The target is a phage gp6-like head-tail connector protein from Bacillota, a member of a family that helps join a phage's head to its tail. The site lay mainly on its helices and took in some neighboring loop residues, offering a mix of hydrophobic, polar and acidic side chains.

Target sequence: MPGMTLLDKVKLHLRIDGSGDDVLLASLVSAAKQYLLNAGVREPNVEEEGNGKLSLYELAVSLYVGMIYDGDEKSKLDRAMTAIILQLKDYSGGDESA

The binder was a 122-residue nanobody, starting from this sequence: QVQLQESGGGLVQAGGSLRLSCAASGTISSFILMGWYRQAPGKERELVASIINGGDTNYADSVKGRFTISRDNAKNTVYLQMNSLKPEDTAVYYCAVHRGGRRLRDDGFAYWGQGTQVTVSS

Residues are numbered sequentially along each chain, with no antibody numbering scheme. All structures and binding effects described here were computed, and none has been tested by experiment.

In the starting model, the nanobody's CDR2 loop lay against the target helix bearing A26, S27, S30 and A31, while framework residue L47 covered the target's V23 and L24. CDR3 reached from the target's L24 across to I68, Y69 and D70. Each variant was made from the running best, initially this design, and compared with it.

The first variant was S50T, in CDR2, where the serine hydrogen-bonded to the target's S27. Under S50T, the interface was predicted to become weaker. The model gave no reliable placement for the binder. Threonine retains the hydroxyl and adds only a methyl group, so the contacts offered no clear explanation, and the starting design stayed.

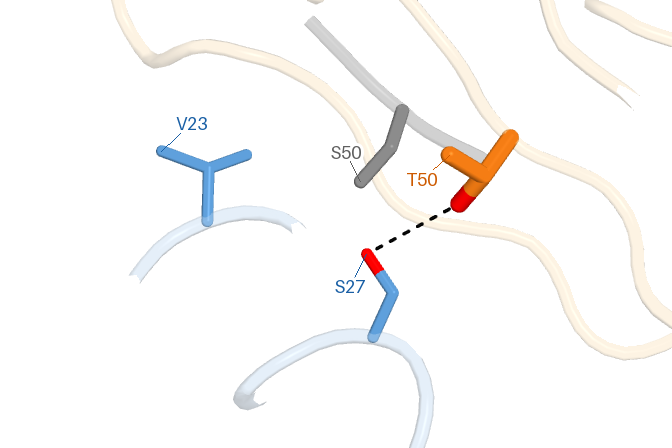
S50T beside the target's V23 and S27, with the old side chain in gray, the new one in orange and target residues in blue. Each close-up shows one of several predicted models, with close polar atoms joined by dashes; some don't hold up in repeat predictions, and the text doesn't count them.

G54A added a methyl group at a CDR2 position that had no consistent contact with the target. It weakened predicted binding, and the binding orientation became uncertain. Glycine can adopt backbone angles that other residues find costly, so the loop may have depended on it for its turn.

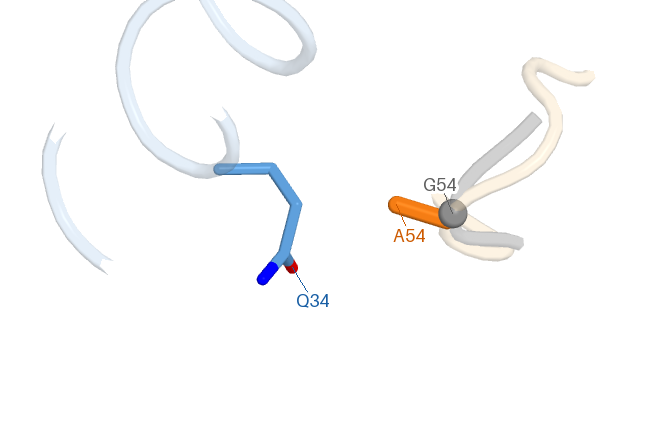
G54A laid onto the earlier design's pose, near the target's Q34.

In CDR3, F109I replaced an aromatic ring that rested on the target's L24. With this substitution, recognition of the target was expected to deteriorate. No trustworthy complex emerged. Isoleucine is also hydrophobic, but it branches right beside the backbone, and that shape may have suited the spot poorly.

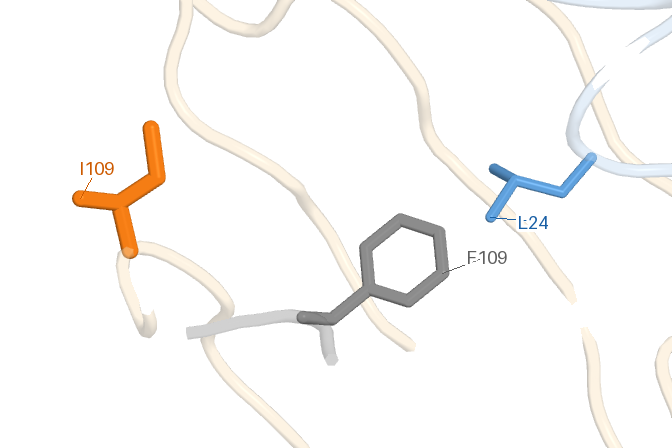
F109I laid onto the earlier design's pose, with the target's L24.

S50F/H98R changed both the CDR2 serine bonded to the target's S27 and a CDR3 histidine lying against the target's I68. All told, this variant was predicted to bind more weakly. Its position on the target was unresolved. Phenylalanine cannot supply the serine's hydrogen bond, and arginine brought a charge toward a hydrophobic residue, so either could have been responsible.

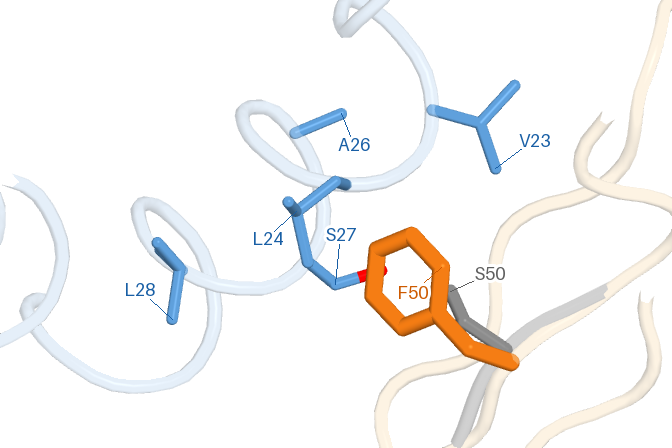
S50F laid onto the earlier design's pose, among the target's V23, L24, A26, S27 and L28.

R102E reversed the charge of a CDR3 residue that only grazed the target's I68. The binder bearing it was predicted to engage the target more tightly, and it became the running best. The glutamate likewise just brushed I68. The contacts did not explain the gain, and neither did simple charge pairing, since the nearby target loop is itself acidic.

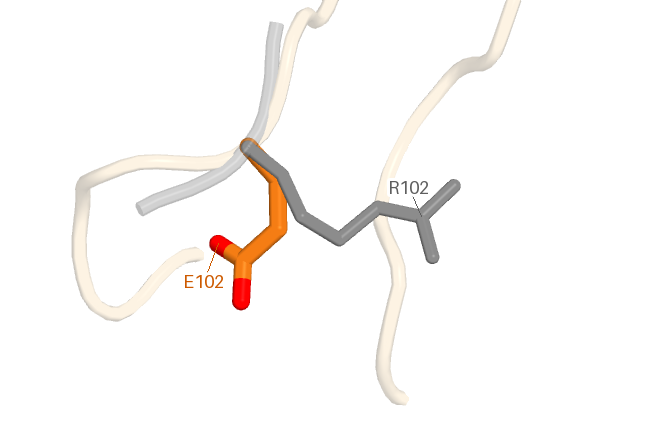
R102E, with no target residue close enough to be drawn.

Next came I32L in CDR1, where the isoleucine made only marginal contact with the target's I68 in the running best. Under I32L, the modeled interface became stronger, and the substitution was carried forward. Leucine settled against I68, while the binder's L33 gained contact with the target's S27 and its N58 formed a hydrogen bond to the target's S30. Moving the branch point one carbon outward probably let this side of the binder sit more snugly.

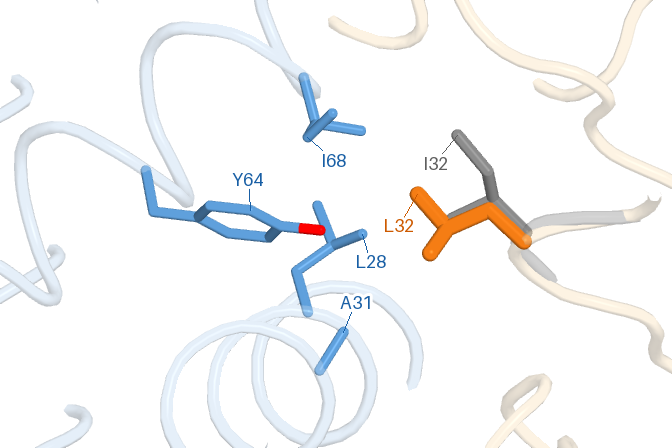
I32L with the target's L28, A31, Y64 and I68.

L104P altered a CDR3 leucine that nestled against the target's L24, L28 and Y69 and shared a backbone hydrogen bond with Y69. It greatly weakened predicted binding, leaving no dependable model of the complex. Proline has less hydrophobic reach, lacks a backbone NH and restricts the loop's shape, any of which could have disturbed the fit along Y69.

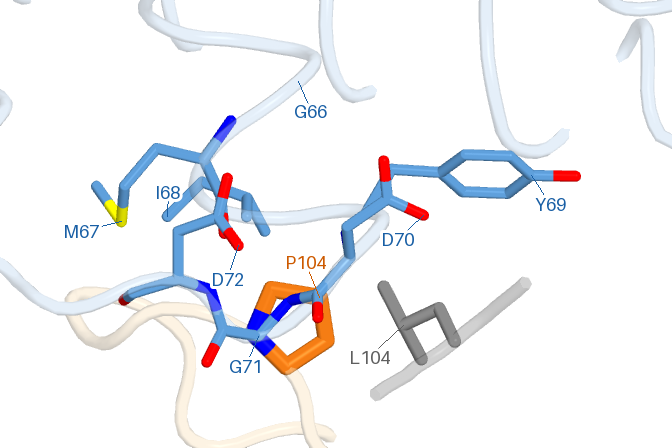
L104P laid onto the earlier design's pose, beside the target's stretch from G66 to D72.

E102T revisited the CDR3 glutamate, which now skimmed the target's I68 and G71. With threonine there, predicted recognition deteriorated, so glutamate stayed. Those light touches persisted, but the binder's L33 lost its contact with the target's S27, and its N58 lost the bond to S30. The effect appeared to be indirect, as nothing at position 102 itself accounted for it.

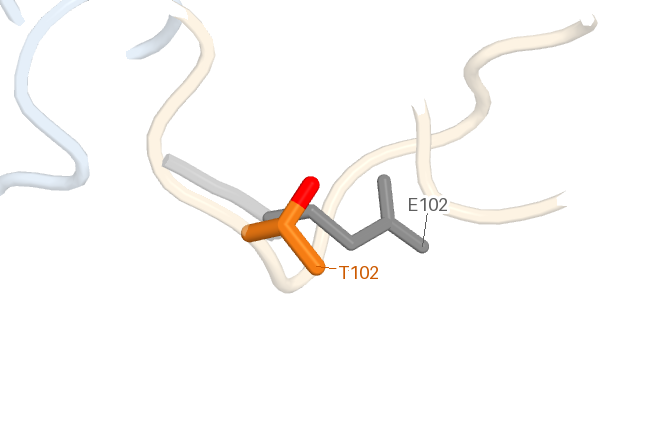
E102T, shown without target residues because none is near enough.

G54N/D56G/R105G combined changes in CDR2 and CDR3. The binder's G54 and D56 lay at the fringe, lightly touching the target's Q34 and S30, respectively. R105 formed a salt bridge with the target's D70, lay against Y69 and hydrogen-bonded to the backbones of L14 and Y69. Overall, the variant was computed to bind far more weakly. It could not be placed with any certainty. Losing the arginine side chain was a plausible cause, though the CDR2 changes could also have contributed.

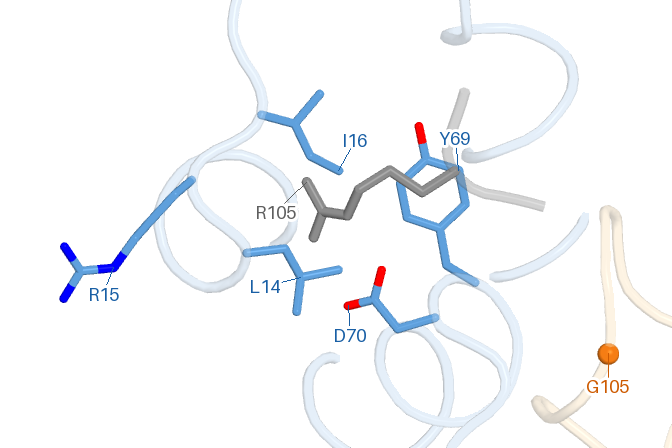
R105G laid onto the earlier design's pose, with the target's L14, R15, I16, Y69 and D70.

In S50N/G101E/R103E, the original serine bonded to the target's S27, the CDR3 glycine brushed the target's G71, and the arginine lay against its D70. This binder was expected to engage the target much less tightly than the running best. No convincing binding mode was found. Added glutamates facing the target's D70, D72 and E73 may have been repelled, but their effect could not be separated from that of the asparagine.

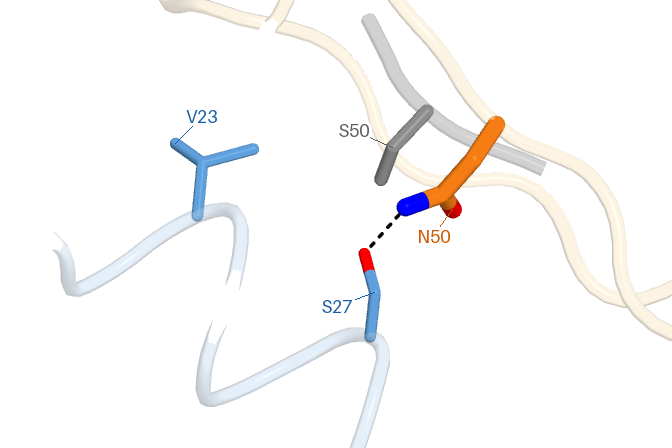
S50N near the target's V23 and S27.

L33I/S50F/I52M reworked the surface facing one target helix, where the binder's L33 and S50 met S27 and its I52 covered S27, S30 and A31. Under these substitutions, the predicted interface became far weaker. The binder had no well-defined position. Those target side chains are small and the binder approached them closely, so a phenyl ring or reshaped aliphatic residues may have crowded the fit.

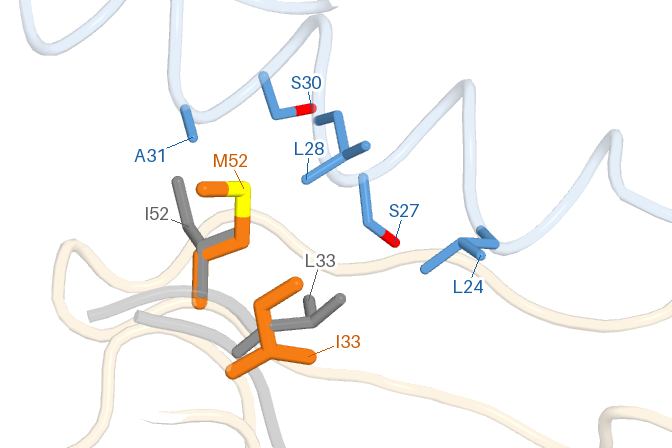
I52M and L33I laid onto the earlier design's pose, with the target's L24, S27, L28, S30 and A31.

L104V/R105L/F109V changed the CDR3 residues that gripped the target's L24, L28 and Y69, along with the arginine's links to L14 and D70. The combination sharply weakened predicted binding, and modeling yielded no credible complex. The shorter valines probably covered the hydrophobic patch less well, while leucine could not form the salt bridge.

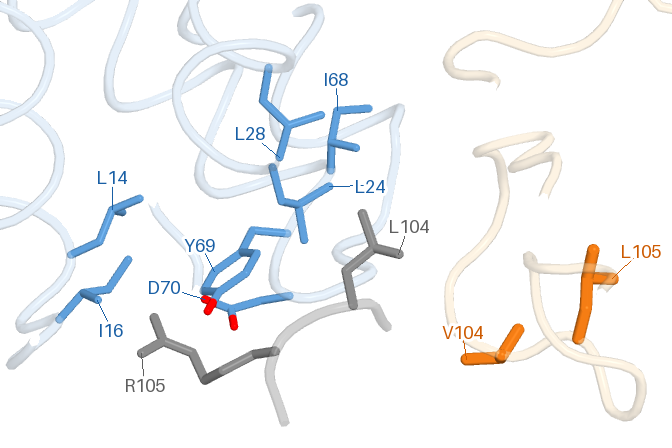
L104V and R105L laid onto the earlier design's pose, with target residues including L14, L24, L28, Y69 and D70.

R105L was then tried alone, replacing the arginine that engaged the target's L14, Y69 and D70. Recognition was predicted to deteriorate severely. The binder shifted, and the leucine found no lasting contact. The binder's N58, R103 and L104 also lost their contacts with the target's S30, D70 and L24, respectively. This single substitution was enough for a large loss, suggesting that the arginine's charge and hydrogen bonds held the wider interface in register.

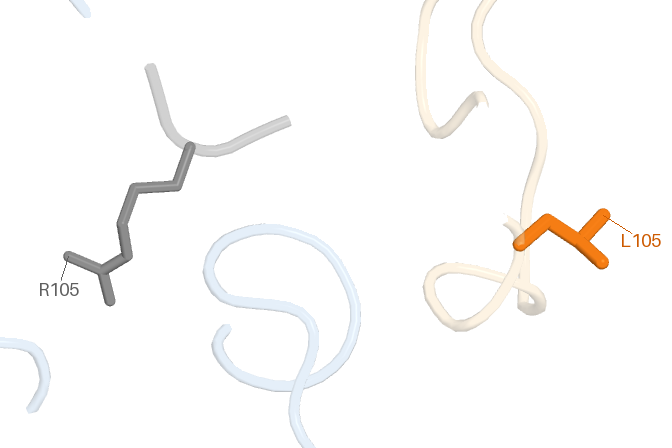
R105L with the old binder laid onto the new pose and no target residue close enough to draw.

S50T/G100F paired a change at the serine bonded to the target's S27 with one at a CDR3 glycine that had no regular target contact. All told, the variant was predicted to bind more strongly, and it became the running best. T50 kept the hydrogen bond and also pressed against S27. F100 lay on the target's I68 and K74, and the binder's G101 gained a backbone hydrogen bond with the target's D72. Since S50T alone had fared worse on the starting design, the ring's added hydrophobic contact was the likelier source of the gain, although G100F was never tested alone.

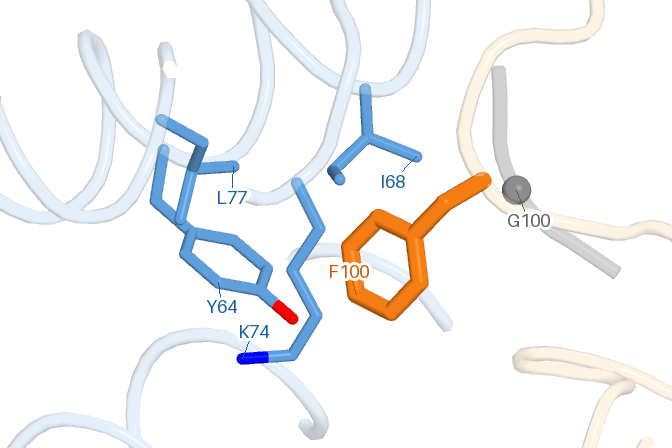
G100F with the target's Y64, I68, K74 and L77.

H98Y/L104P replaced the histidine against the target's I68 and the leucine that contacted L24, L28 and the side chain and backbone of Y69. The binder bearing both was predicted to engage the target less tightly than the running best. Y98 kept the I68 contact and added a hydrogen bond to its backbone. P104 touched L24 and Y69 but no longer reached L28, and both it and the binder's R105 lost their backbone bonds to Y69. That supported the earlier inference that proline disrupts this pairing, while leaving the tyrosine's own effect unknown.

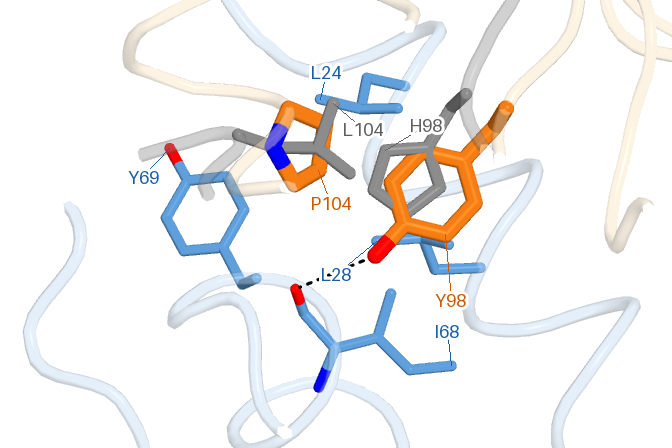
L104P and H98Y with the target's L24, L28, I68 and Y69.

N58V/E102T/F109L changed a CDR2 asparagine lying on the target's A26 and S27, the glutamate skimming its I68 and G71, and the phenylalanine on its L24. Under this combination, the computed interface became stronger, and all three were carried forward. V58 kept the asparagine's contacts and added the target's V23, T102 remained peripheral, and L109 still covered L24. The binder's F100 also reached the target's L77. Valine plausibly suited the nonpolar V23 and A26 better than an amide did, but no substitution could be credited individually, and E102T alone had earlier been unfavorable.

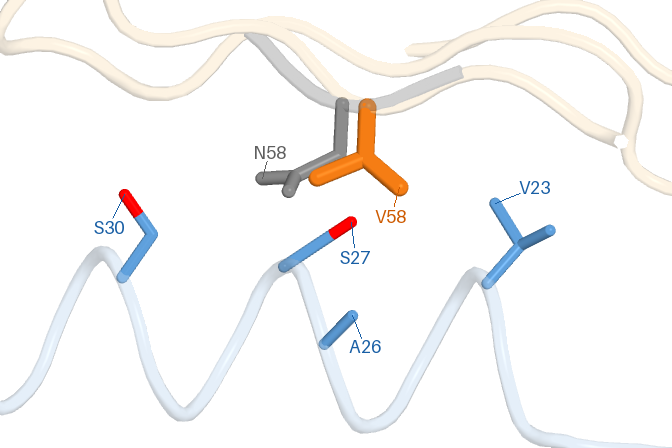
N58V with the target's V23, A26, S27 and S30.

I52F/L109Y put aromatic rings in place of the isoleucine against the target's S30 and A31 and the leucine against its L24. The pair markedly weakened predicted binding. The complex could no longer be modeled reliably. Phenylalanine may have been too bulky beside the helix. Position 109 had accommodated a ring before, so any difficulty there more likely involved tyrosine's hydroxyl or the altered surroundings.

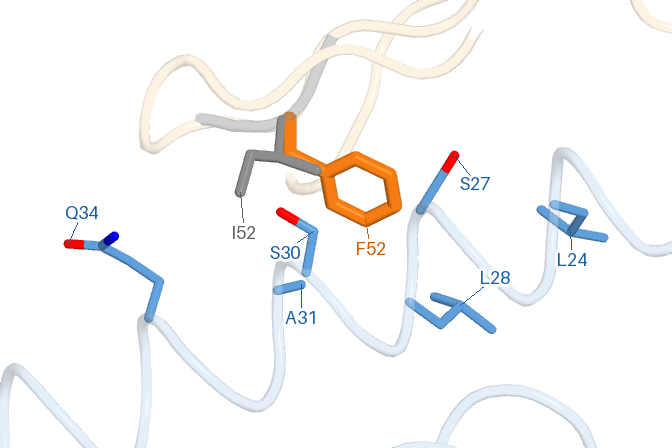
I52F laid onto the earlier design's pose, with target residues including S27, S30, A31 and Q34.

The best design overall was therefore the one produced by N58V/E102T/F109L. It differed from the start by I32L/S50T/N58V/G100F/R102T/F109L, had a confidently modeled interface and was predicted to bind far better.

Final sequence: QVQLQESGGGLVQAGGSLRLSCAASGTISSFLLMGWYRQAPGKERELVATIINGGDTVYADSVKGRFTISRDNAKNTVYLQMNSLKPEDTAVYYCAVHRFGTRLRDDGLAYWGQGTQVTVSS

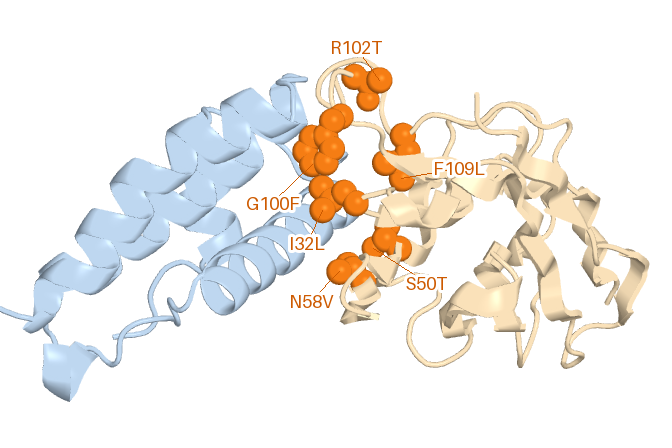
The whole final complex, with the target in pale blue, the binder in pale orange and side chains that differ from the start as orange spheres.

Against this target, the predictions favor a CDR3 anchored along the target's Y69 and D70. That means leucine at binder position 104, covering the target's L24, L28 and Y69, and arginine at 105, pairing with D70, with both backbones bonded to Y69. The binder's R103 also pairs with D70 in the final model, and its G101 bonds to the backbone of D72.

Around that anchor, they favor hydrophobic side chains of fitting shape. Leucine at binder position 32 meets the target's A31 and I68, and phenylalanine at 100 spans I68, K74 and L77, with the binder's H98 alongside. Leucine or phenylalanine at 109 covers the target's L24, next to framework L47. Along the target helix from V23 to A31, the preferred surface is compact: a small hydroxyl side chain at binder position 50 for S27, leucine at 33, isoleucine at 52 and valine at 58, with the binder's D56 bonding to S30.

The predictions argue against removing the arginine at 105, placing proline at 104, or replacing the glycine at 54. With less certainty, because these changes came in combinations, they also disfavor bulky rings at 50 and 52 and acidic residues at 101 and 103. Substitutions at 50 and 102 that lost alone later appeared in improved designs, so their predicted value is best judged together with the rest of the interface.